Shaping a minibinder for a Micrococcaceae protein

The target is a protein from the Micrococcaceae, possibly one domain of a longer chain.

Target sequence: MFRWVGNRDQLLTDILTSLASSTFRDIQEAVDEVGAERIVRAAELYAEILISSEYYRTFLNRDPERALRLISTKVSPLQRQIVTFFEQILNEEEAADRFTHSLPTPDLAYVIVRVMESFLYSDLIIGEQPDAGKVRSAVSAVLGCLQD

The site is helical. One stretch of the target supplies greasy Leu11, Leu12, Ile15, Leu16 and Leu19, bordered by polar residues such as Arg8, Asp14 and Ser18. Another supplies Tyr55, Phe59, Arg62 and Arg66.

The starting binder has 93 residues and meets the site with its first and fourth helices: SSPAERGRHAMLMHKLNALAAGDVDDSDIAAKVKYLTRVDAAVKKLPGLLSPDDIKALRRLLRKYEKAEADDDDDDELFEVLRRFIHRLDAAD

Here is the predicted structure of the unmutated complex.
């Protein structure tokens, strides 16, 4: 009964996880900025890649409820994977003394991801177009408020 | 990996996503067969993408879908084969 649905979700999760890893590598190669600007630019570029991706738009539009469940909840490892990526780059910039902030790093990474996601599927949530420029502005504002 | 390899990887992931997302239901067996035939073609071009046992399983399952003889256990086996395929694509990258 539910085995078929669970296995399809697990396959879809593995596909999403694989593509996320590839996206993170592309971001690491493309972003030359350092410090807080590295995090801002990484979030903006992540949003640009997803917003322009026919694959991602198709995934969201075919079954929005299933898609949001898989990308936004603990039923898949995808959300944790994204948070871990930002935690990693925060840790690197902190270790190099290029950025300091007032939150525990895992909490800041989580906040960054939640803020970024506010503008990735905003058309499904509030009817507004997804917008990487808003991601850049919002993440920059959050980091500015939390910077030591 | 090269830009061409990443492009082929993304196209194959798109095909697998369509299968996993439910574009293919029991009444659209032809779409299932079409997607699985594309996976088999990818394996023929890149033989390390599946183990020999998984290649045999994939082809046996494809034949079952073509005959409308596949059941829930076959679907489970198919999705496990496809999960191992994805992990090998990641390792080749």
């Amino acid at each position: 009964m539910f085995r078929w649905v669970g296995n399809r979700d697990q396959l879809l999760t593995d596909i999403l996880t694989s593509l996320a890893s590839s996206t993170f590598r592309d971001i690491q190669e493309a972003v030359d900025e350092v410090g807080a600007e590295r995090i801002v630019r990484a979030a903006e570029l992540y949003a640009e890649i997803l917003i322009s991706s026919e694959y991602y738009r198709t995934f969201l539009n075919r079954d929005p409820e299933r898609a949001l469940r898989l990308i936004s909840t603990k039923v898949s490892p995808l959300q944790r994977q994204i948070v871990t990526f930002f935690e990693q780059i925060l840790n690197e910039e902190e270790a190099a003394d290029r950025f300091t902030h007032s939150l525990p790093t895992p909490d800041l990474a989580y906040v960054i991801v939640r803020v970024m996601e506010s503008f990735l599927y905003s058309d499904l949530i509030i009817g507004e177009q997804p917008d990487a420029g808003k991601v850049r502005s919002a993440v920059s504002a959050v980091l500015g408020c939390l910077q030591d | 990996s090269s830009p061409a390899e990443r492009g082929r990887h993304a196209m194959l992931m798109h095909k697998l996503n369509a299968l996993a997302a439910g574009d293919v239901d029991d009444s659209d067996i032809a779409a299932k067969v079409k997607y699985l035939t594309r996976v088999d073609a990818a394996v023929k071009k890149l033989p390390g993408l599946l183990s020999p046992d998984d290649i045999k399983a994939l082809r046996r399952l494809l034949r079952k879908y073509e005959k409308a003889e596949a059941d829930d256990d076959d679907d489970d086996e198919l999705f496990e084969v496809l999960r191992r395929f994805i992990h090998r694509l990641d390792a080749a990258d």

All structures and binding effects here are computed, not measured. Edits always refer to the binder, and each mutant is made from and compared with the parent, the best design so far.

Where does the A21E, D76Q, L82R mutant land relative to the parent?

Result: Far below it, with no reliable predicted pose. In the parent, Ala21 grazes the target, Asp76 bonds to the target's Arg3 and Asn7, and Leu82 rests on its Leu11. Losing a salt bridge and pushing a charge against leucine could both hurt.

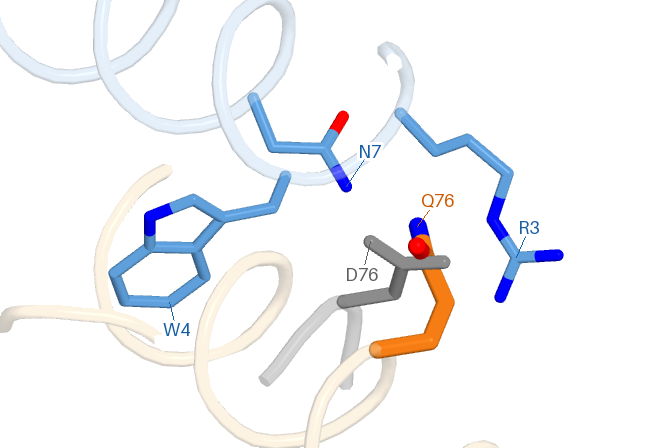
D76Q in the parent's pose near the target's Arg3, Trp4 and Asn7, with old side chains gray, new ones orange and target residues blue. The close-ups each come from a single predicted structure, whose polar contacts are dashed; the discussion ignores those that don't recur across predictions.

Is the D23N, S51D, F79Y mutant a weaker or stronger partner for the target?

Result: Stronger, the prediction says, and all three edits are kept. Tyr79 retains phenylalanine's contacts with the target's Asn7, Arg8 and Leu11, though not Trp4; its hydroxyl may suit this partly polar spot. Asn23 gives up a salt bridge to the target's Arg62, and position 51 is off the interface. The binder's Arg83 gains a hydrogen bond while its Asp73 loses a salt bridge, so the contacts hardly explain the gain.

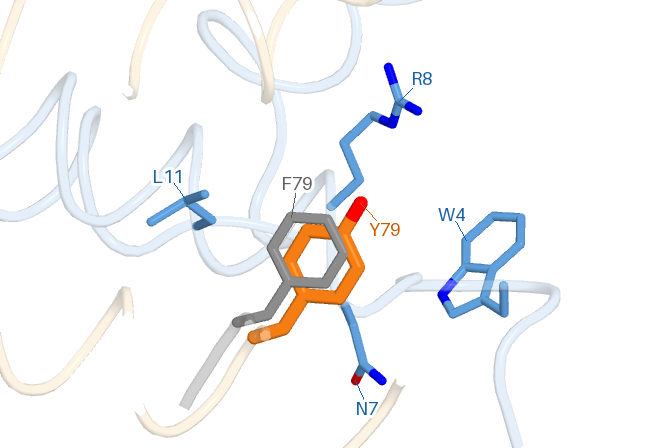
F79Y beside the target's Trp4, Asn7, Arg8 and Leu11.

Do L16D, V24W and Y79M disrupt the binder's association with the target?

Result: Yes, predicted association is severely disrupted, with no dependable pose. The binder's Leu16 and Val24 only brush the target's Ile15 and Arg8, respectively. A charge near isoleucine, a bulky tryptophan or the loss of the ring at 79 could be responsible.

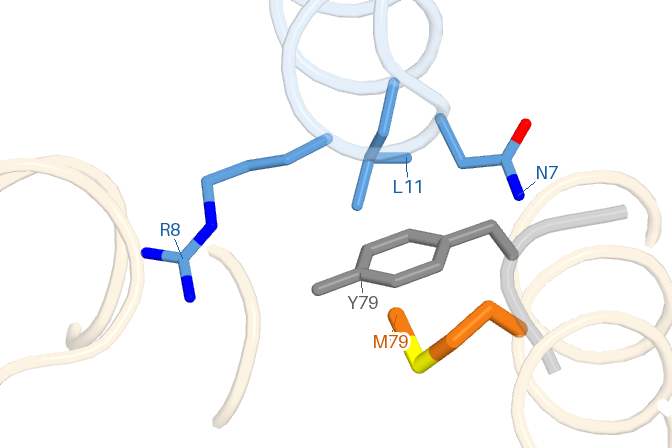
Y79M in the parent's pose, with the target's Asn7, Arg8 and Leu11.

Were the binder to carry L19F, A20S and Y79N, how would it fare?

Result: Likely far worse than the parent, and no pose is convincing. The binder's Leu19 bonds through its backbone to the target's Arg8, and Ala20 nestles against the target's Leu11 and Leu12. Serine and asparagine may be too polar to replace side chains that cover Leu11.

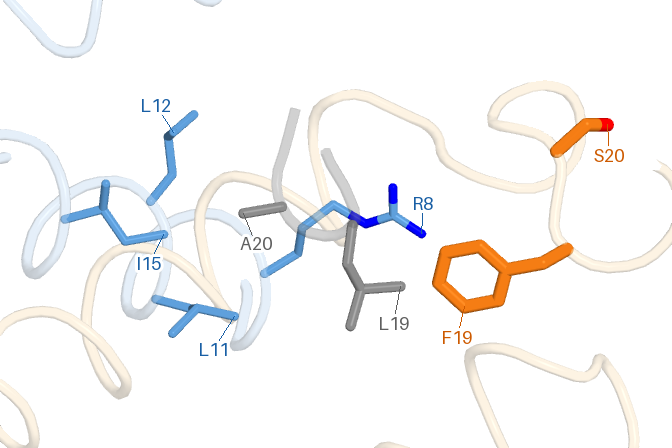
A20S and L19F in the parent's pose, near the target's Arg8, Leu11, Leu12 and Ile15.

Where does the A20G, Y79L, D90N mutant land?

Result: Far below the parent, without a trustworthy modelled pose. Glycine removes Ala20's packing methyl and can loosen a helix, leucine removes the ring at 79, and asparagine neutralizes the group that bonds to the target's Ser18. Their effects cannot be separated.

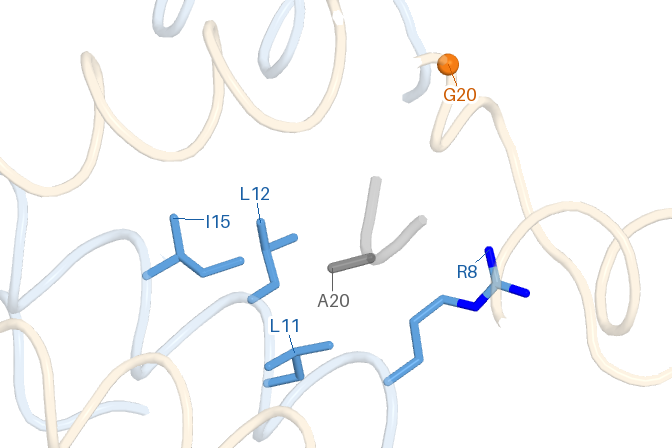
A20G in the parent's pose, near the target's Arg8, Leu11, Leu12 and Ile15.

Does N17F make a weaker or stronger partner?

Result: A far stronger one in the prediction, and it becomes the parent. Asn17 touches only the target's Ile15 and Tyr55. Phe17 keeps both and adds the target's Leu12, Leu16, Leu19, Tyr56 and Phe59. This lone edit earns the credit, probably because a large nonpolar ring fills a greasy hollow better than a small amide.

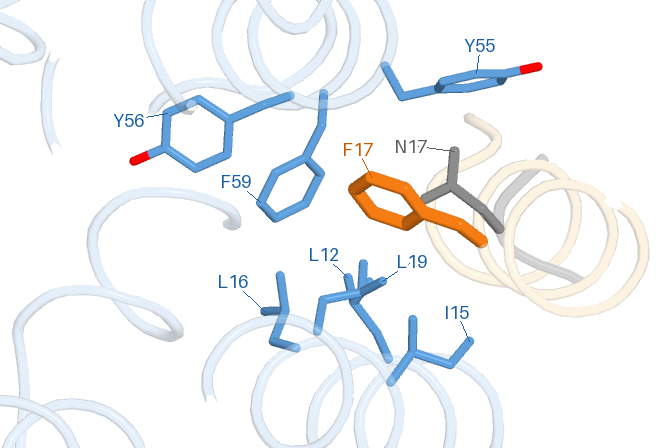
N17F among the target's Leu12, Ile15, Leu16, Leu19, Tyr55, Tyr56 and Phe59.

Do L19F, V24A and R63K disrupt association?

Result: No, predicted association is promoted, and all three carry forward. Position 19 moves from the target's Trp4 to its Leu11, a natural neighbor for phenylalanine. Position 24 trades a backbone bond to the target's Arg8 for contact with its Arg62, and the binder's Ala18 reaches the target's Tyr55. Position 63 stays clear of the target.

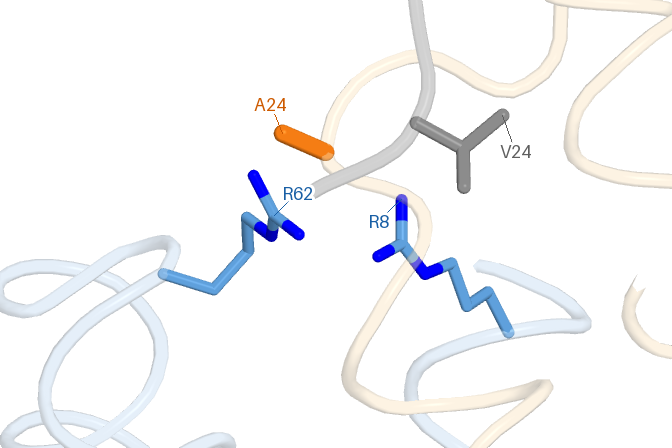
V24A with the target's Arg8 and Arg62, the old binder laid onto the new pose.

How would the binder fare with K67D?

Result: Likely on par with the parent, which stays. Neither residue holds any lasting contact with the target, which probably explains why reversing the charge matters so little.

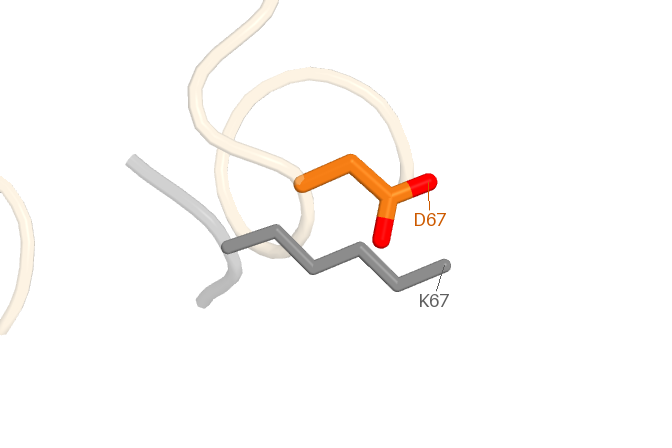
K67D, with no target residue near enough to draw.

Where does the A18K, A20E, R83A mutant land?

Result: Far below the parent in predicted binding. Lys18 still touches the target's Tyr55. Glu20 gains a salt bridge to the target's Arg8, but puts a charge beside its Leu11 and Leu12. Ala83 loses arginine's salt bridge to the target's Asp14 and most of its packing. New contacts elsewhere apparently cannot compensate.

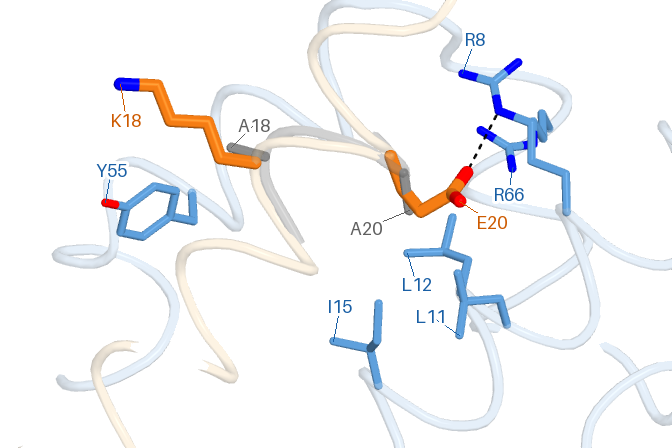
A20E and A18K with the target's Arg8, Leu11, Leu12, Ile15, Tyr55 and Arg66.

Is the H14L, A41E, H87P mutant a weaker or stronger partner?

Result: Stronger, as modelled, and it becomes the parent. His14 leaned on the target's Tyr55 and His87 grazed its Asp14, yet none of the new residues steadily touches the target. Instead the pose shifts, and the binder's Lys15 replaces its Met13 against the target's Ser18 and Leu19, hydrogen bonding to the serine. The gain may come from this reseating, whose cause is unclear.

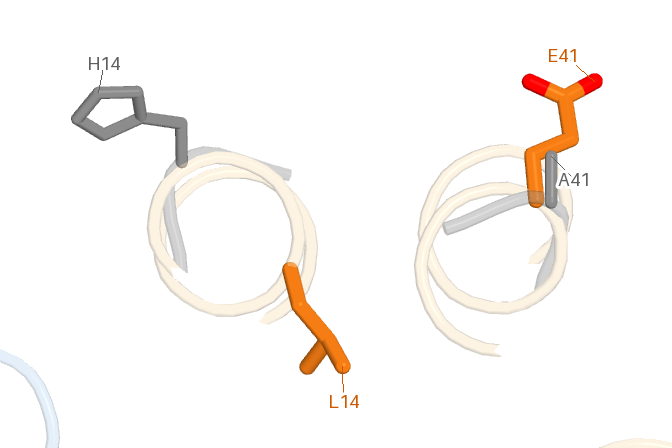
H14L and A41E, the old binder laid onto the new pose, with no target residue near enough to draw.

Do K15L, L16E and R83Y disrupt association?

Result: Yes, severely, according to the prediction. Leu15 loses the bond to the target's Ser18. Glu16 leaves the target's Leu19 and Tyr55 for its Thr58 and a salt bridge with Arg62, while Tyr83 cannot form one with the target's Asp14. The pose shifts and the binder's Phe17 and Phe19 lose nonpolar contacts, which new polar bonds seemingly do not repay.

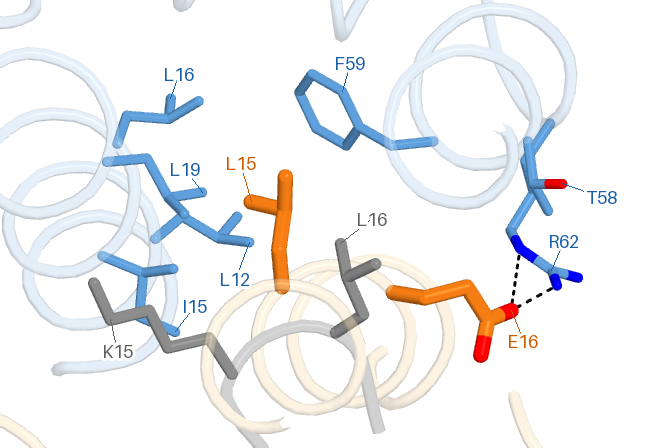
K15L and L16E with the target's Leu12, Ile15, Leu16, Leu19, Thr58, Phe59 and Arg62, the old binder laid onto the new pose.

How would a binder carrying L16F, Y79F and D90E fare?

Result: Likely worse than the parent. Phe16 still meets the target's Leu19 and Tyr55, Phe79 keeps tyrosine's partners, and Glu90 still bonds to the target's Ser18. These near-identical contacts do not explain the drop.

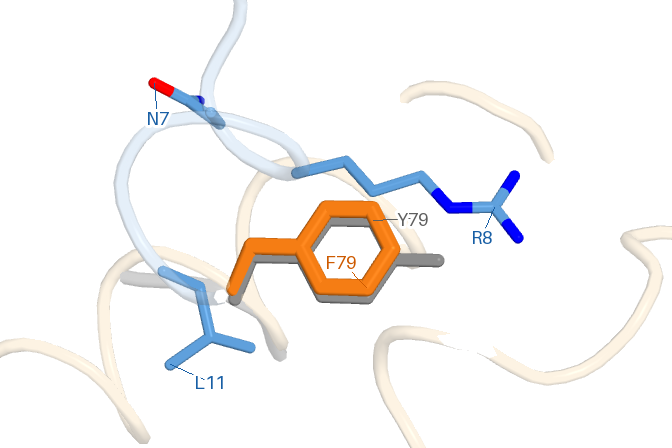
Y79F beside the target's Asn7, Arg8 and Leu11.

Where does the F19L, G22A, P47A mutant land?

Result: On par in the prediction, so the parent stays. In the parent's pose, Phe19 spans the target's Leu12, Ile15, Leu16, Tyr55 and Phe59; leucine reaches only Ile15 and Phe59. Ala22 keeps glycine's backbone bond to the target's Arg8 and adds packing on its Leu11 and Leu12, perhaps offsetting that loss. Position 47 is off the interface.

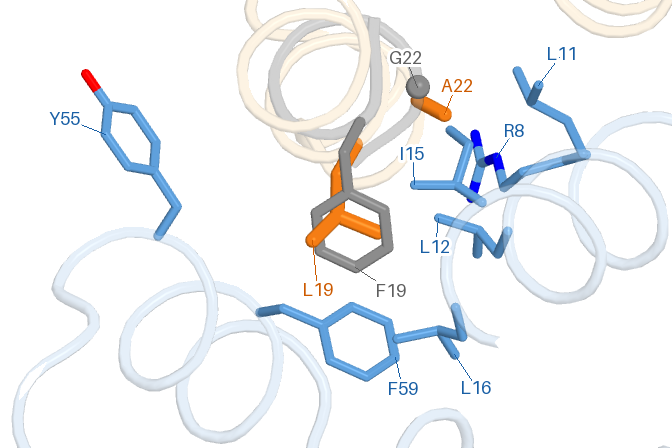
F19L and G22A with the target's Arg8, Leu11, Leu12, Ile15, Leu16, Tyr55 and Phe59.

Is the K15G, F19A, R83E mutant a weaker or stronger partner?

Result: Far weaker, it appears, with no credible predicted pose. Glycine and alanine strip away the side chains that cover the target's Ser18 and its greasy hollow. Glu83 would face the target's Asp14, probably turning attraction into repulsion.

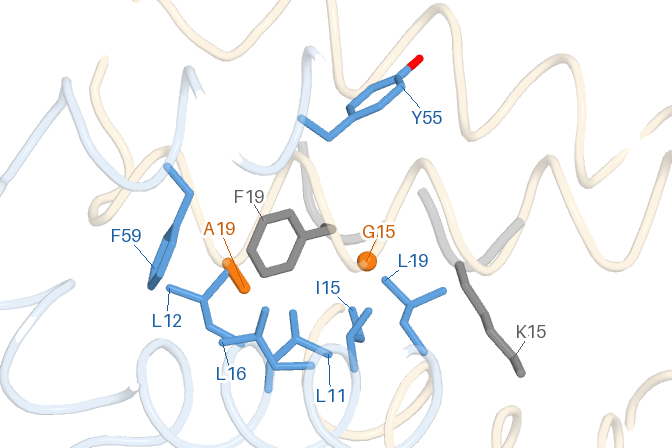
F19A and K15G in the parent's pose, with the target's Leu11, Leu12, Ile15, Leu16, Leu19, Tyr55 and Phe59.

Do F19V, D76Y and I86H disrupt association?

Result: Yes, predicted association falls sharply and the pose is uncertain. Valine may be too short for the hollow, and histidine too polar to replace Ile86 against the target's Ile15. Asp76 has only a glancing contact with the target's Asn7 to lose.

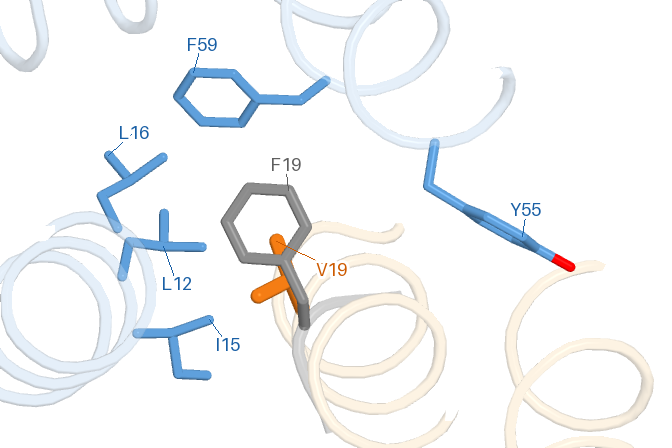
F19V with the target's Leu12, Ile15, Leu16, Tyr55 and Phe59.

Were the binder to carry K15T, N23M and D26W, how would it fare?

Result: Likely worse than the parent. Thr15 and Met23 fall out of steady contact, surrendering hydrogen bonds to the target's Ser18 and to its Arg8, Arg62 and Arg66, respectively. Trp26 lies against the target's Arg8 but cannot keep aspartate's salt bridge. The pose shifts, and the binder's Leu16 and Phe19 lose packing. These polar links may help hold the helix in place.

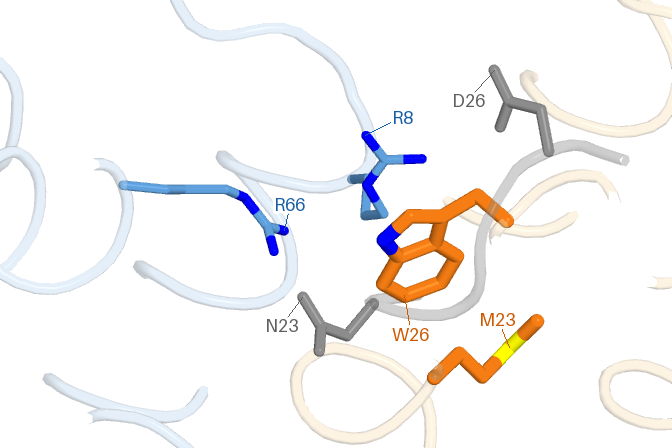
N23M and D26W with the target's Arg8 and Arg66, the old binder laid onto the new pose.

The best design overall carries H14L, N17F, L19F, D23N, V24A, A41E, S51D, R63K, F79Y and H87P. It is predicted to bind far better than the start, with a confidently modelled interface.

Final sequence: SSPAERGRHAMLMLKLFAFAAGNADDSDIAAKVKYLTRVDEAVKKLPGLLDPDDIKALRRLLKKYEKAEADDDDDDELYEVLRRFIPRLDAAD

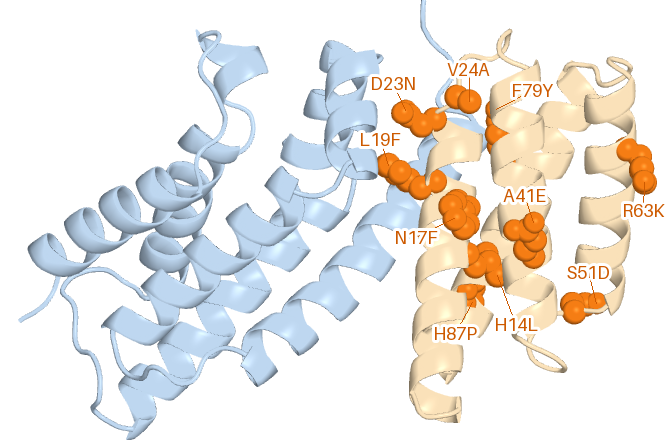
The final complex, target pale blue and binder pale orange, with side chains that differ from the start as orange spheres.

What does this target want from a binder? The predictions favor large nonpolar side chains from the first helix over the target's Leu12, Ile15, Leu16, Tyr55 and Phe59. Phe17 brings the clearest gain, though in the final pose Phe19 fills that hollow while the binder's Leu16, Phe17 and Ala20 meet Tyr55. On the fourth helix, they favor tyrosine at 79 and aliphatic residues at 82 and 86, covering the target's Leu11 and Ile15.

Around this core, the predictions favor matched polar partners: the binder's Asn23, Asp26 and nearby backbone for the target's arginines, Lys15 and Asp90 for its Ser18, Arg83 for its Asp14, and Asp93 for its Arg25. They disfavor charges against the greasy surface, shrinking position 19 to valine or alanine, dropping the ring at 79 and replacing Arg83, although each of these warnings rests on mutants with several edits.